Client: This site on RecX, a regulatory protein from Lachnospiraceae, mixes lysines and arginines with leucine, methionine and aromatic rings. How can a minibinder cover the greasy parts while accommodating the charges?

Target: MTVTKIEPVTKTRYRIYVDGQFAFILYKGELSRYLIAEDAEITEETYETIRTEVILKRVKLKAMHLLSDMDRTEGQLRTKLRQGGYTEDMIDAAVDYVKSFGYIDDEAYVKRFIAGRKDKKSRREIYAALCRKGIPKEQIEAAMEDCYEKEDSCGAIRKILEKKKYDPATAKDEEKRRIMGFLTRRGFSYDDIRQVIQVSEWNA

Starting binder: MSKEIFKEIKEKLEKFEEAIEKGKDPKKLRKLMRALIKLMYEEEETMYEEGEEDYEKLMEKVFNARAEFKKIIQ

Structure prediction before any mutation:
């Protein structure tokens, strides 16, 4: 195997290419230790030693560090590790490692996220936010089915109407259209909006 | 130099382990673990290059301590 390119990333970190393909990022001292230089030959044994003895330990420590200052989803952790220049197989190993200690738990994360927001946010708003946190759509859909009900949606609408001081007894058609438009832009379904407003008008 | 960094990390780990045994509140335990991991990350190259065997042993101890902390907060 031939070291075909060494590219500086920082003062101390170098991107190493082996046989024309990206292999790993090494520190300057590691170049000397493993005799890594452009056009140098390395054995398959040395290549695997670097992967298993250097890179794997480093990516596990990085994953632990990234989780030490805030909770993250698996998707968020993977994104951060890719930014660090680790390959997918190394990222997989690090993610599995931190999962084995319960440092990430997307199922629990999603349930807490919904529970904390369902009384003031629409289903669509919560769905979009969880997508941005890197949760797979199927997992979001399953959790929303279990944790977000029509009653939560209607309750959130009622809270908004109260804050906006919407009075069904005195509201003009223009005001009703404006509030329905606002609720629609917030992502509430027409059926839920209509149900809450019609019930309010009936009871007024 | 590397000798001092390994000593500092060992002292922080001992402090964390004592805090677990004393039943310290989980927020304090999390803060101690964050400080320990941050120091290990910041000094990773030094630790690896100048004390590889000690680095591996210390990393295993830290991960085991964090596993024990996880049991407490469950």
């Amino acid at each position: 195997m031939t070291v075909t390119k060494i590219e500086p990333v920082t003062k101390t970190r170098y991107r190493i290419y082996v046989d024309g393909q990206f292999a790993f990022i090494l520190y300057k001292g590691e170049l000397s230790r493993y005799l890594i230089a452009e056009d140098a030959e390395i054995t398959e044994e040395t290549y695997e030693t670097i992967r298993t003895e250097v890179i794997l330990k480093r990516v596990k420590l990085k994953a632990m560090h990234l989780l030490s200052d805030m909770d993250r989803t698996e998707g968020q952790l993977r994104t951060k590790l890719r930014q660090g220049g680790y390959t997918e197989d190394m990222i997989d190993a690090a993610v599995d490692y931190v999962k084995s200690f319960g440092y990430i738990d997307d199922e629990a994360y999603v349930k807490r996220f919904i529970a904390g927001r369902k009384d003031k946010k629409s289903r669509r708003e919560i769905y979009a936010a969880l997508c941005r946190k890197g949760i797979p759509k199927e997992q979001i859909e399953a959790a929303m089915e279990d944790c977000y009900e029509k009653e939560d949606s209607c309750g959130a609408i009622r809270k908004i109407l109260e804050k906006k001081k919407y009075d069904p007894a005195t509201a003009k058609d223009e005001e009703k259209r404006r509030i329905m438009g606002f609720l629609t832009r917030r992502g509430f379904s027409y059926d839920d909006i209509r149900q809450v407003i019609q019930v309010s008008e009936w009871n007024a | 130099m590397s000798k001092e960094i390994f000593k500092e990390i060992k002292e922080k780990l001992e402090k964390f382990e004592e805090a677990i045994e004393k039943g310290k509140d989980p927020k304090k335990l999390r803060k101690l673990m964050r400080a320990l991991i941050k120091l290990m990350y910041e000094e990773e190259e030094t630790m690896y290059e100048e004390g590889e065997e000690d680095y591996e042993k210390l990393m295993e101890k830290v991960f085991n301590a964090r596993a024990e902390f996880k049991k407490i907060i469950q």

Consultant: We can judge that variant by variant, comparing each with the baseline, the best design so far. All structures and effects here come from computation, not experiment. The starting binder has no reliably predicted placement on the target.

Client: What is the net effect of the binder mutations Tyr48→Leu in helix 2 and Lys70→Phe in helix 3?

Consultant: No net effect on predicted binding. The variant loses a hydroxyl and a charge, but its placement remains too uncertain to assign contacts.

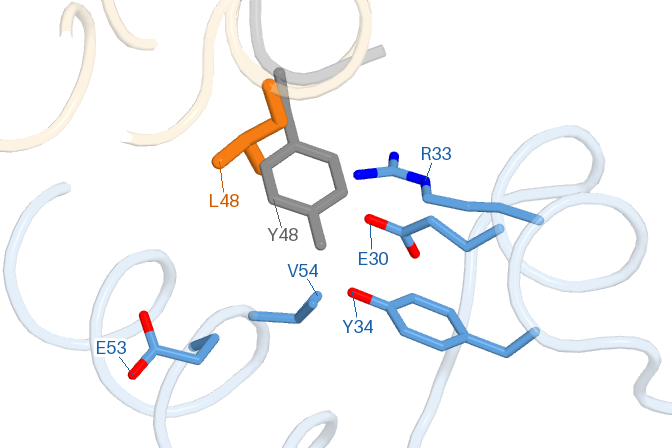
Tyr48→Leu near target Arg33, Tyr34 and Val54, with the old side chain gray, the new one orange and target residues blue. These views use one predicted model apiece and draw its polar contacts as dashes; the description keeps to bonds found in a majority of the models.

Client: Up, down or flat for Tyr55→Phe in helix 3?

Consultant: Flat, by prediction. Removing the hydroxyl leaves the binding arrangement unresolved.

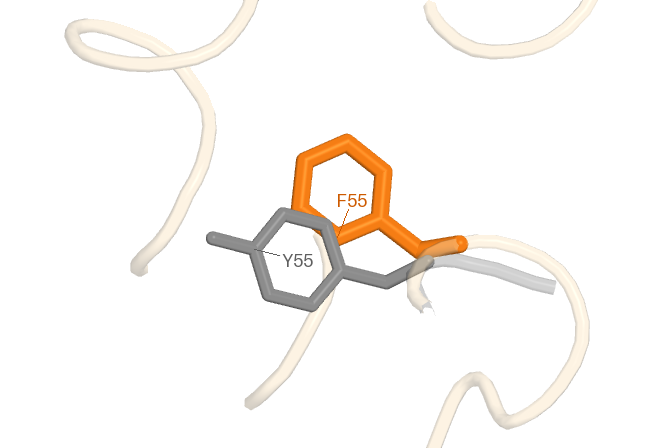
Tyr55→Phe, with the old binder laid onto the new pose and no target residue close enough to draw.

Client: Would Glu45→Asp in helix 2 hurt the binder's grip?

Consultant: No, predicted binding holds steady. The acid is shorter, and there is still no dependable pose.

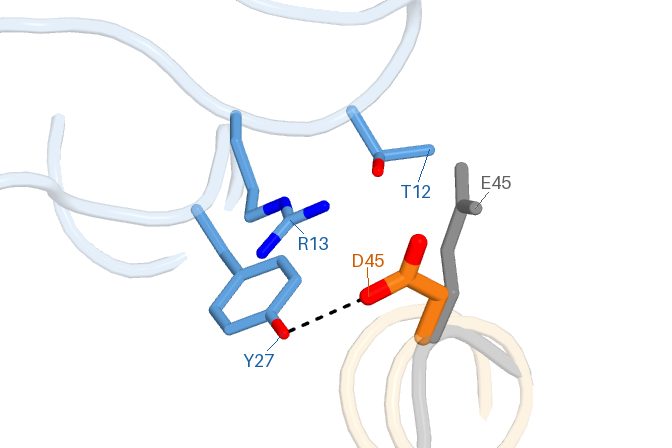
Glu45→Asp near target Thr12, Arg13 and Tyr27, with the old binder overlaid on the new pose.

Client: What does Tyr48→Leu do alone?

Consultant: No net change is predicted. With docking still uncertain, this says little about what the position prefers. The starting design remains the baseline.

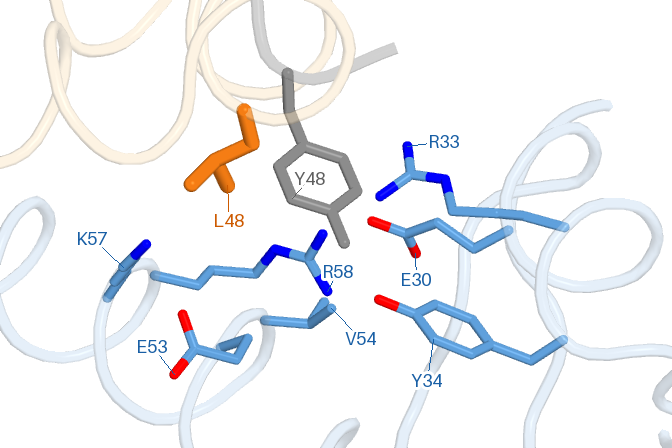
Tyr48→Leu near target Tyr34, Val54, Lys57 and Arg58.

Client: Which way does binding go with Glu49→Gly in helix 2 plus Tyr55→Trp in helix 3?

Consultant: Up, in the prediction, and both mutations enter the baseline. A credible pose appears, although Gly49 only grazes target Arg33 and Trp55 makes no consistent target contact. Those contacts don't explain the gain, and neither mutation can take sole credit.

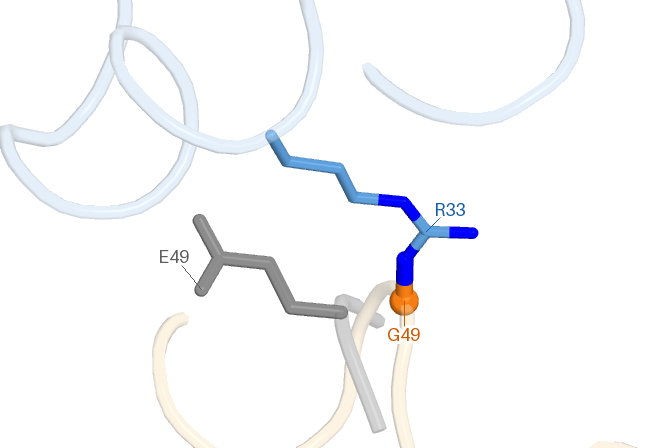
Glu49→Gly near target Arg33, with the old binder overlaid on the new pose.

Client: Would Tyr41→Phe in helix 2 weaken the grip?

Consultant: No, it is expected to hold, so the baseline stays. Tyrosine lies against target Leu61, Lys62 and His65 and hydrogen-bonds to Lys62. Phenylalanine keeps only the packing on Lys62 and His65. Elsewhere, binder Glu56 gains a salt bridge to target Lys57 but nears the like-charged target Glu53. The hydroxyl appears dispensable.

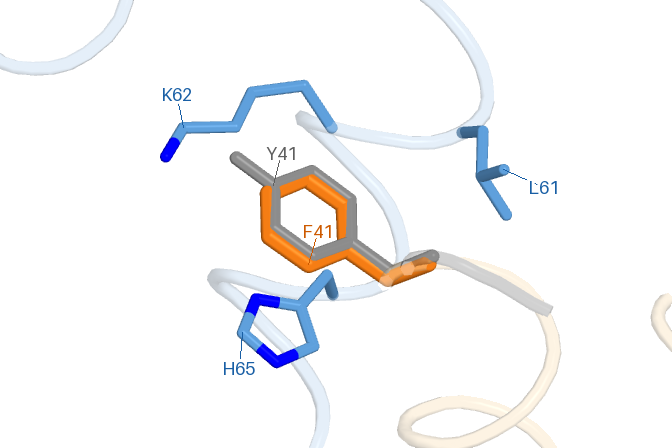
Tyr41→Phe beside target Leu61, Lys62 and His65.

Client: What is the net effect of Glu44→Lys in helix 2 with Glu60→Ala in helix 3?

Consultant: A net loss in predicted binding, and the pose becomes unreliable. Glu44 packs against target Arg58 and Leu61 and forms a salt bridge with Arg58, whereas Glu60 just brushes target Tyr97 and Phe101. Putting lysine beside arginine plausibly causes repulsion, but the two mutations aren't separated.

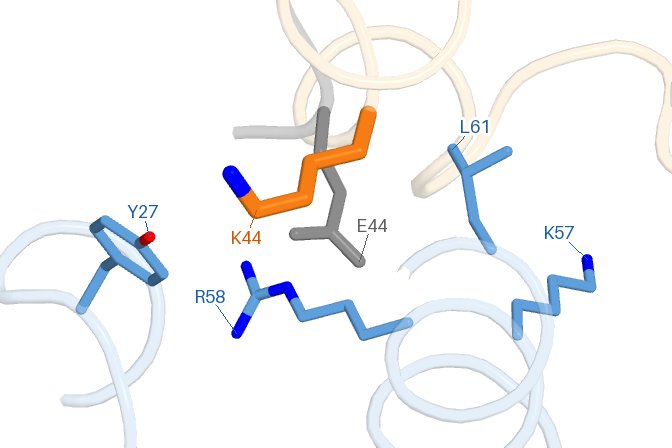
Glu44→Lys near target Tyr27, Lys57, Arg58 and Leu61.

Client: Up, down or flat for Phe63→Leu in helix 3?

Consultant: Down, as modelled. Phenylalanine contacts target Leu61, Met64, Tyr97 and Phe101, with a hydrogen bond involving the backbone to Tyr103. Leucine reaches only Lys57 and Met64. The binder shifts: its Glu45 gains a hydrogen bond to target Thr12, its Tyr48 trades target Lys57 and Arg58 for Tyr27, and its Asn64 leaves Phe101. The broad ring probably fills this patch better.

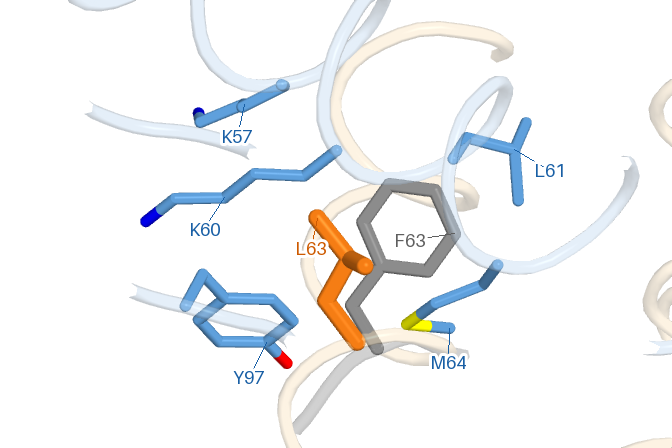
Phe63→Leu near target Lys57, Leu61, Met64 and Tyr97, with the old binder overlaid on the new pose.

Client: Would Glu56→Tyr with Asn64→Tyr, both in helix 3, hurt?

Consultant: No, predicted binding is about the same, and neither is kept. Position 56 exchanges a salt bridge to target Lys60 for a hydrogen bond to it and packing on Lys57 and Lys60. Position 64 touches target Phe101 either way, and binder Glu60 gains a hydrogen bond to target Tyr97. Gains and losses may cancel.

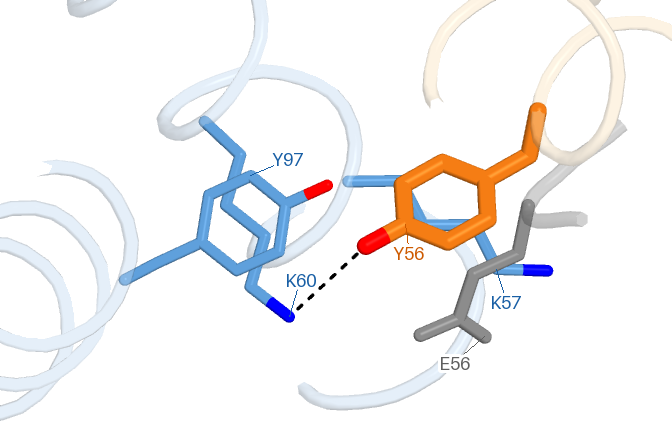
Glu56→Tyr near target Lys57, Lys60 and Tyr97.

Client: What is the net result of Tyr41→Gln?

Consultant: A predicted loss. Tyrosine's contacts with target Leu61, Lys62 and His65 give way to an uncertain pose. Glutamine can hydrogen-bond but has no ring. Since phenylalanine is tolerated here, the ring's packing surface seems to be what matters.

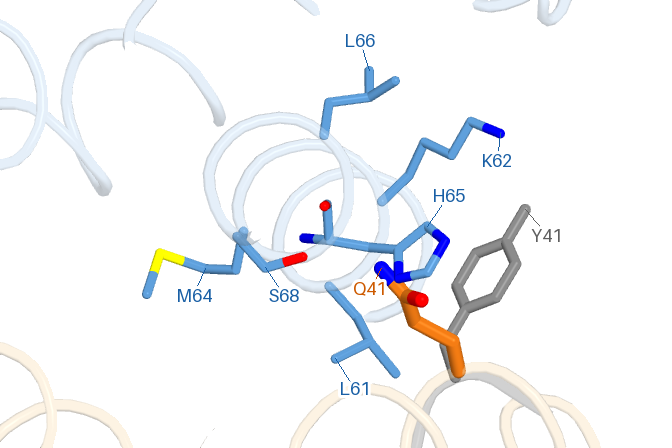
Tyr41→Gln near target Leu61, Lys62 and His65, with the variant overlaid on the earlier pose.

Client: Which direction for Val62→Phe in helix 3?

Consultant: Up, by a large predicted margin, making this the baseline. Valine has no lasting target contact, while phenylalanine reaches target Leu61 and Met64. The binder shifts, bringing its Ile37 onto Met64 and its Glu45 against target Thr12 with a hydrogen bond. Binder Tyr41 loses its hydrogen bond to Lys62, and binder Tyr48 leaves Lys57 and Arg58. Covering more nonpolar surface likely outweighs those losses.

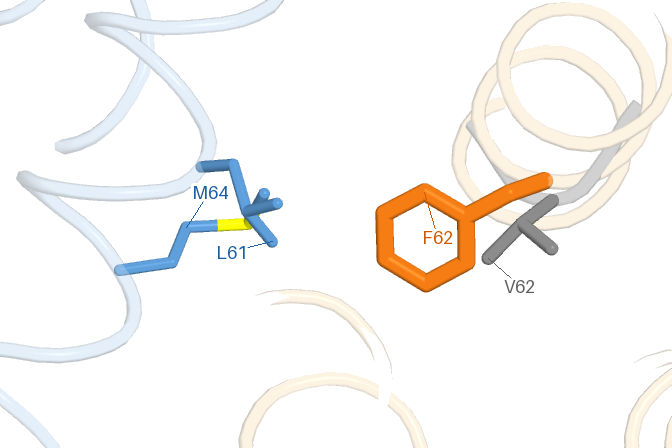
Val62→Phe beside target Leu61 and Met64, with the old binder overlaid on the new pose.

Client: Would Lys38→Ser in helix 2 hurt?

Consultant: Yes, it is predicted to weaken binding. Both residues merely skim target His65, and binder Arg66 even gains packing on target Tyr97, so the contacts don't account for it. Serine's lower helix propensity is one possibility.

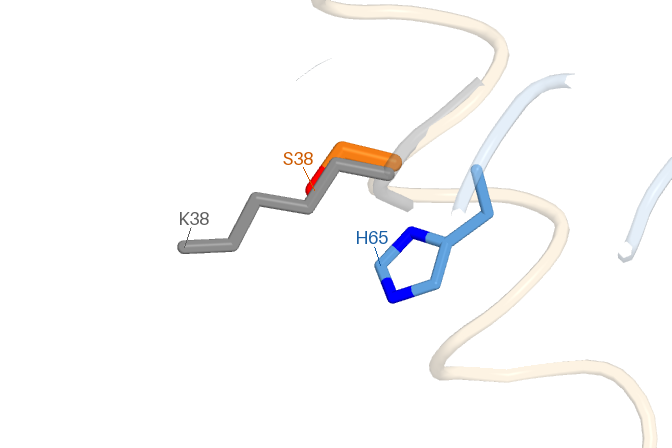
Lys38→Ser near target His65.

Client: What is the net effect of Glu53→Asp in helix 3 of the binder?

Consultant: None is predicted, so glutamate stays. Both acids make only marginal contact with target Arg33, so shortening the side chain probably costs little.

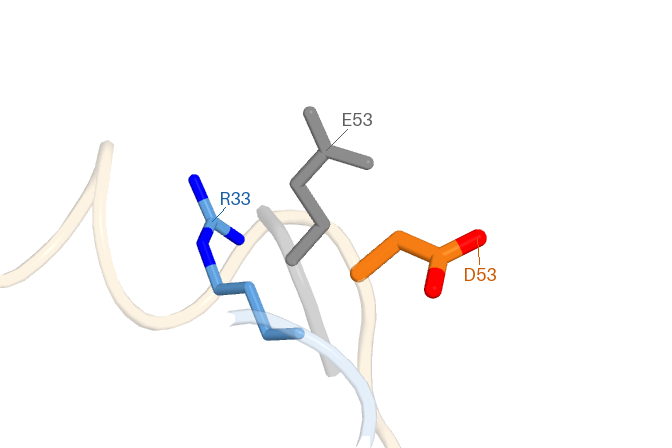
Glu53→Asp near target Arg33.

Client: Up, down or flat for Glu45→Pro?

Consultant: Down, computationally. Glutamate packs against target Thr12 and Tyr27 and hydrogen-bonds to Thr12, while proline keeps only Tyr27. Losing that bond may matter, and proline, lacking a backbone NH, may disturb helix 2. The earlier aspartate variant has no reliable pose, so it can't distinguish these explanations.

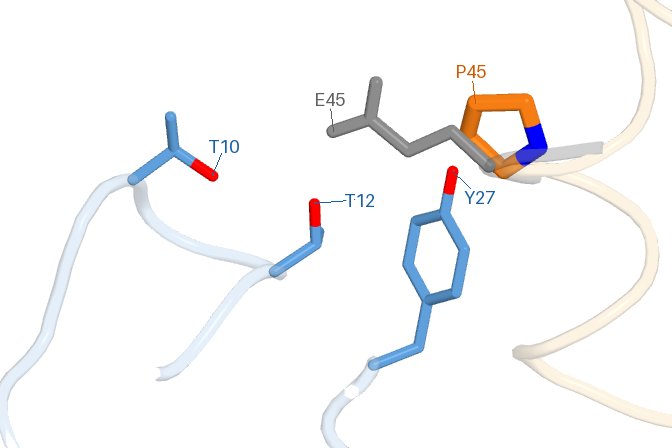
Glu45→Pro near target Thr10, Thr12 and Tyr27.

Client: Would Glu52→Pro in helix 3 hurt?

Consultant: No, it improves predicted binding and joins the baseline. Glutamate has no persistent target contact, whereas proline rests against target Arg33, and binder Glu53 now packs there too. Position 52 is at the start of its helix, where proline fits readily and may steady the backbone.

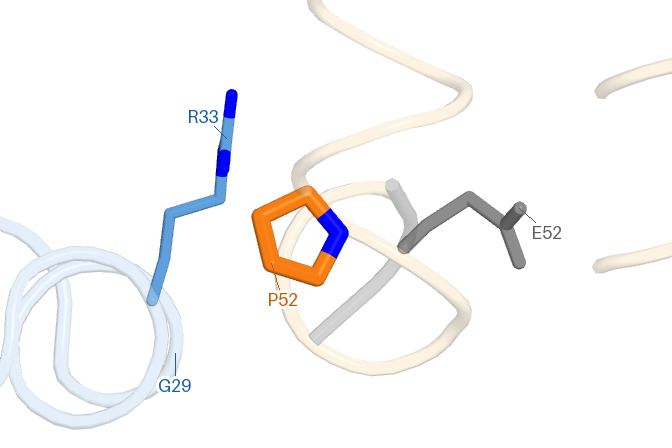
Glu52→Pro near target Gly29 and Arg33.

Client: What is the net effect of Met59→Lys in helix 3?

Consultant: A large loss in predicted binding. Methionine packs against target Lys57 and Leu61, but lysine keeps no stable contact. Binder Met40 also loses Leu61, Glu45 its hydrogen bond to Thr12, and Pro52 its contact with Arg33. A positive charge is probably unwelcome between a leucine and another lysine, and the disruption spreads across the interface.

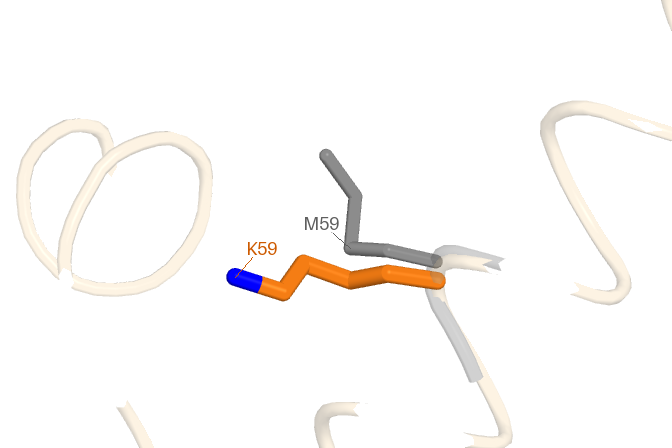
Met59→Lys, with the old binder overlaid on the new pose and no target residue close enough to draw.

Client: Which design is best overall?

Consultant: The one carrying Glu49→Gly, Tyr55→Trp, Val62→Phe and Glu52→Pro. Its predicted binding is far better than the starting design's, and its interface is confidently modelled.

Final binder: MSKEIFKEIKEKLEKFEEAIEKGKDPKKLRKLMRALIKLMYEEEETMYGEGPEDWEKLMEKFFNARAEFKKIIQ

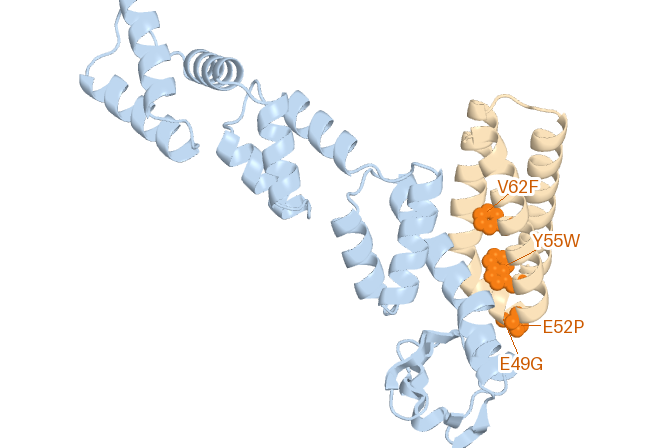
The final complex, with the target pale blue, the binder pale orange and side chains that differ from the start as orange spheres.

Client: So what does this target want from a binder?

Consultant: The predictions favor a nonpolar center over target Leu61 and Met64 and their neighbors: aromatic rings at binder positions 41, 62 and 63, and an uncharged, greasy side chain like methionine at 59, supported by Ile37 and Met40.

Around that center, they favor matched polar partners. Binder Glu44 pairs with target Arg58, and Glu45 hydrogen-bonds to target Thr12. Binder Glu53 and Glu56 pair with target Arg33, which Pro52 packs against. At the other end, binder Arg66 hydrogen-bonds to target Tyr97 and Tyr103, and Lys70 to target Ser100, though no variant isolates those contributions.

The predictions argue against lysine at 59 and probably at 44, losing the ring at 41 or 63, serine at 38, and proline within helix 2 at 45.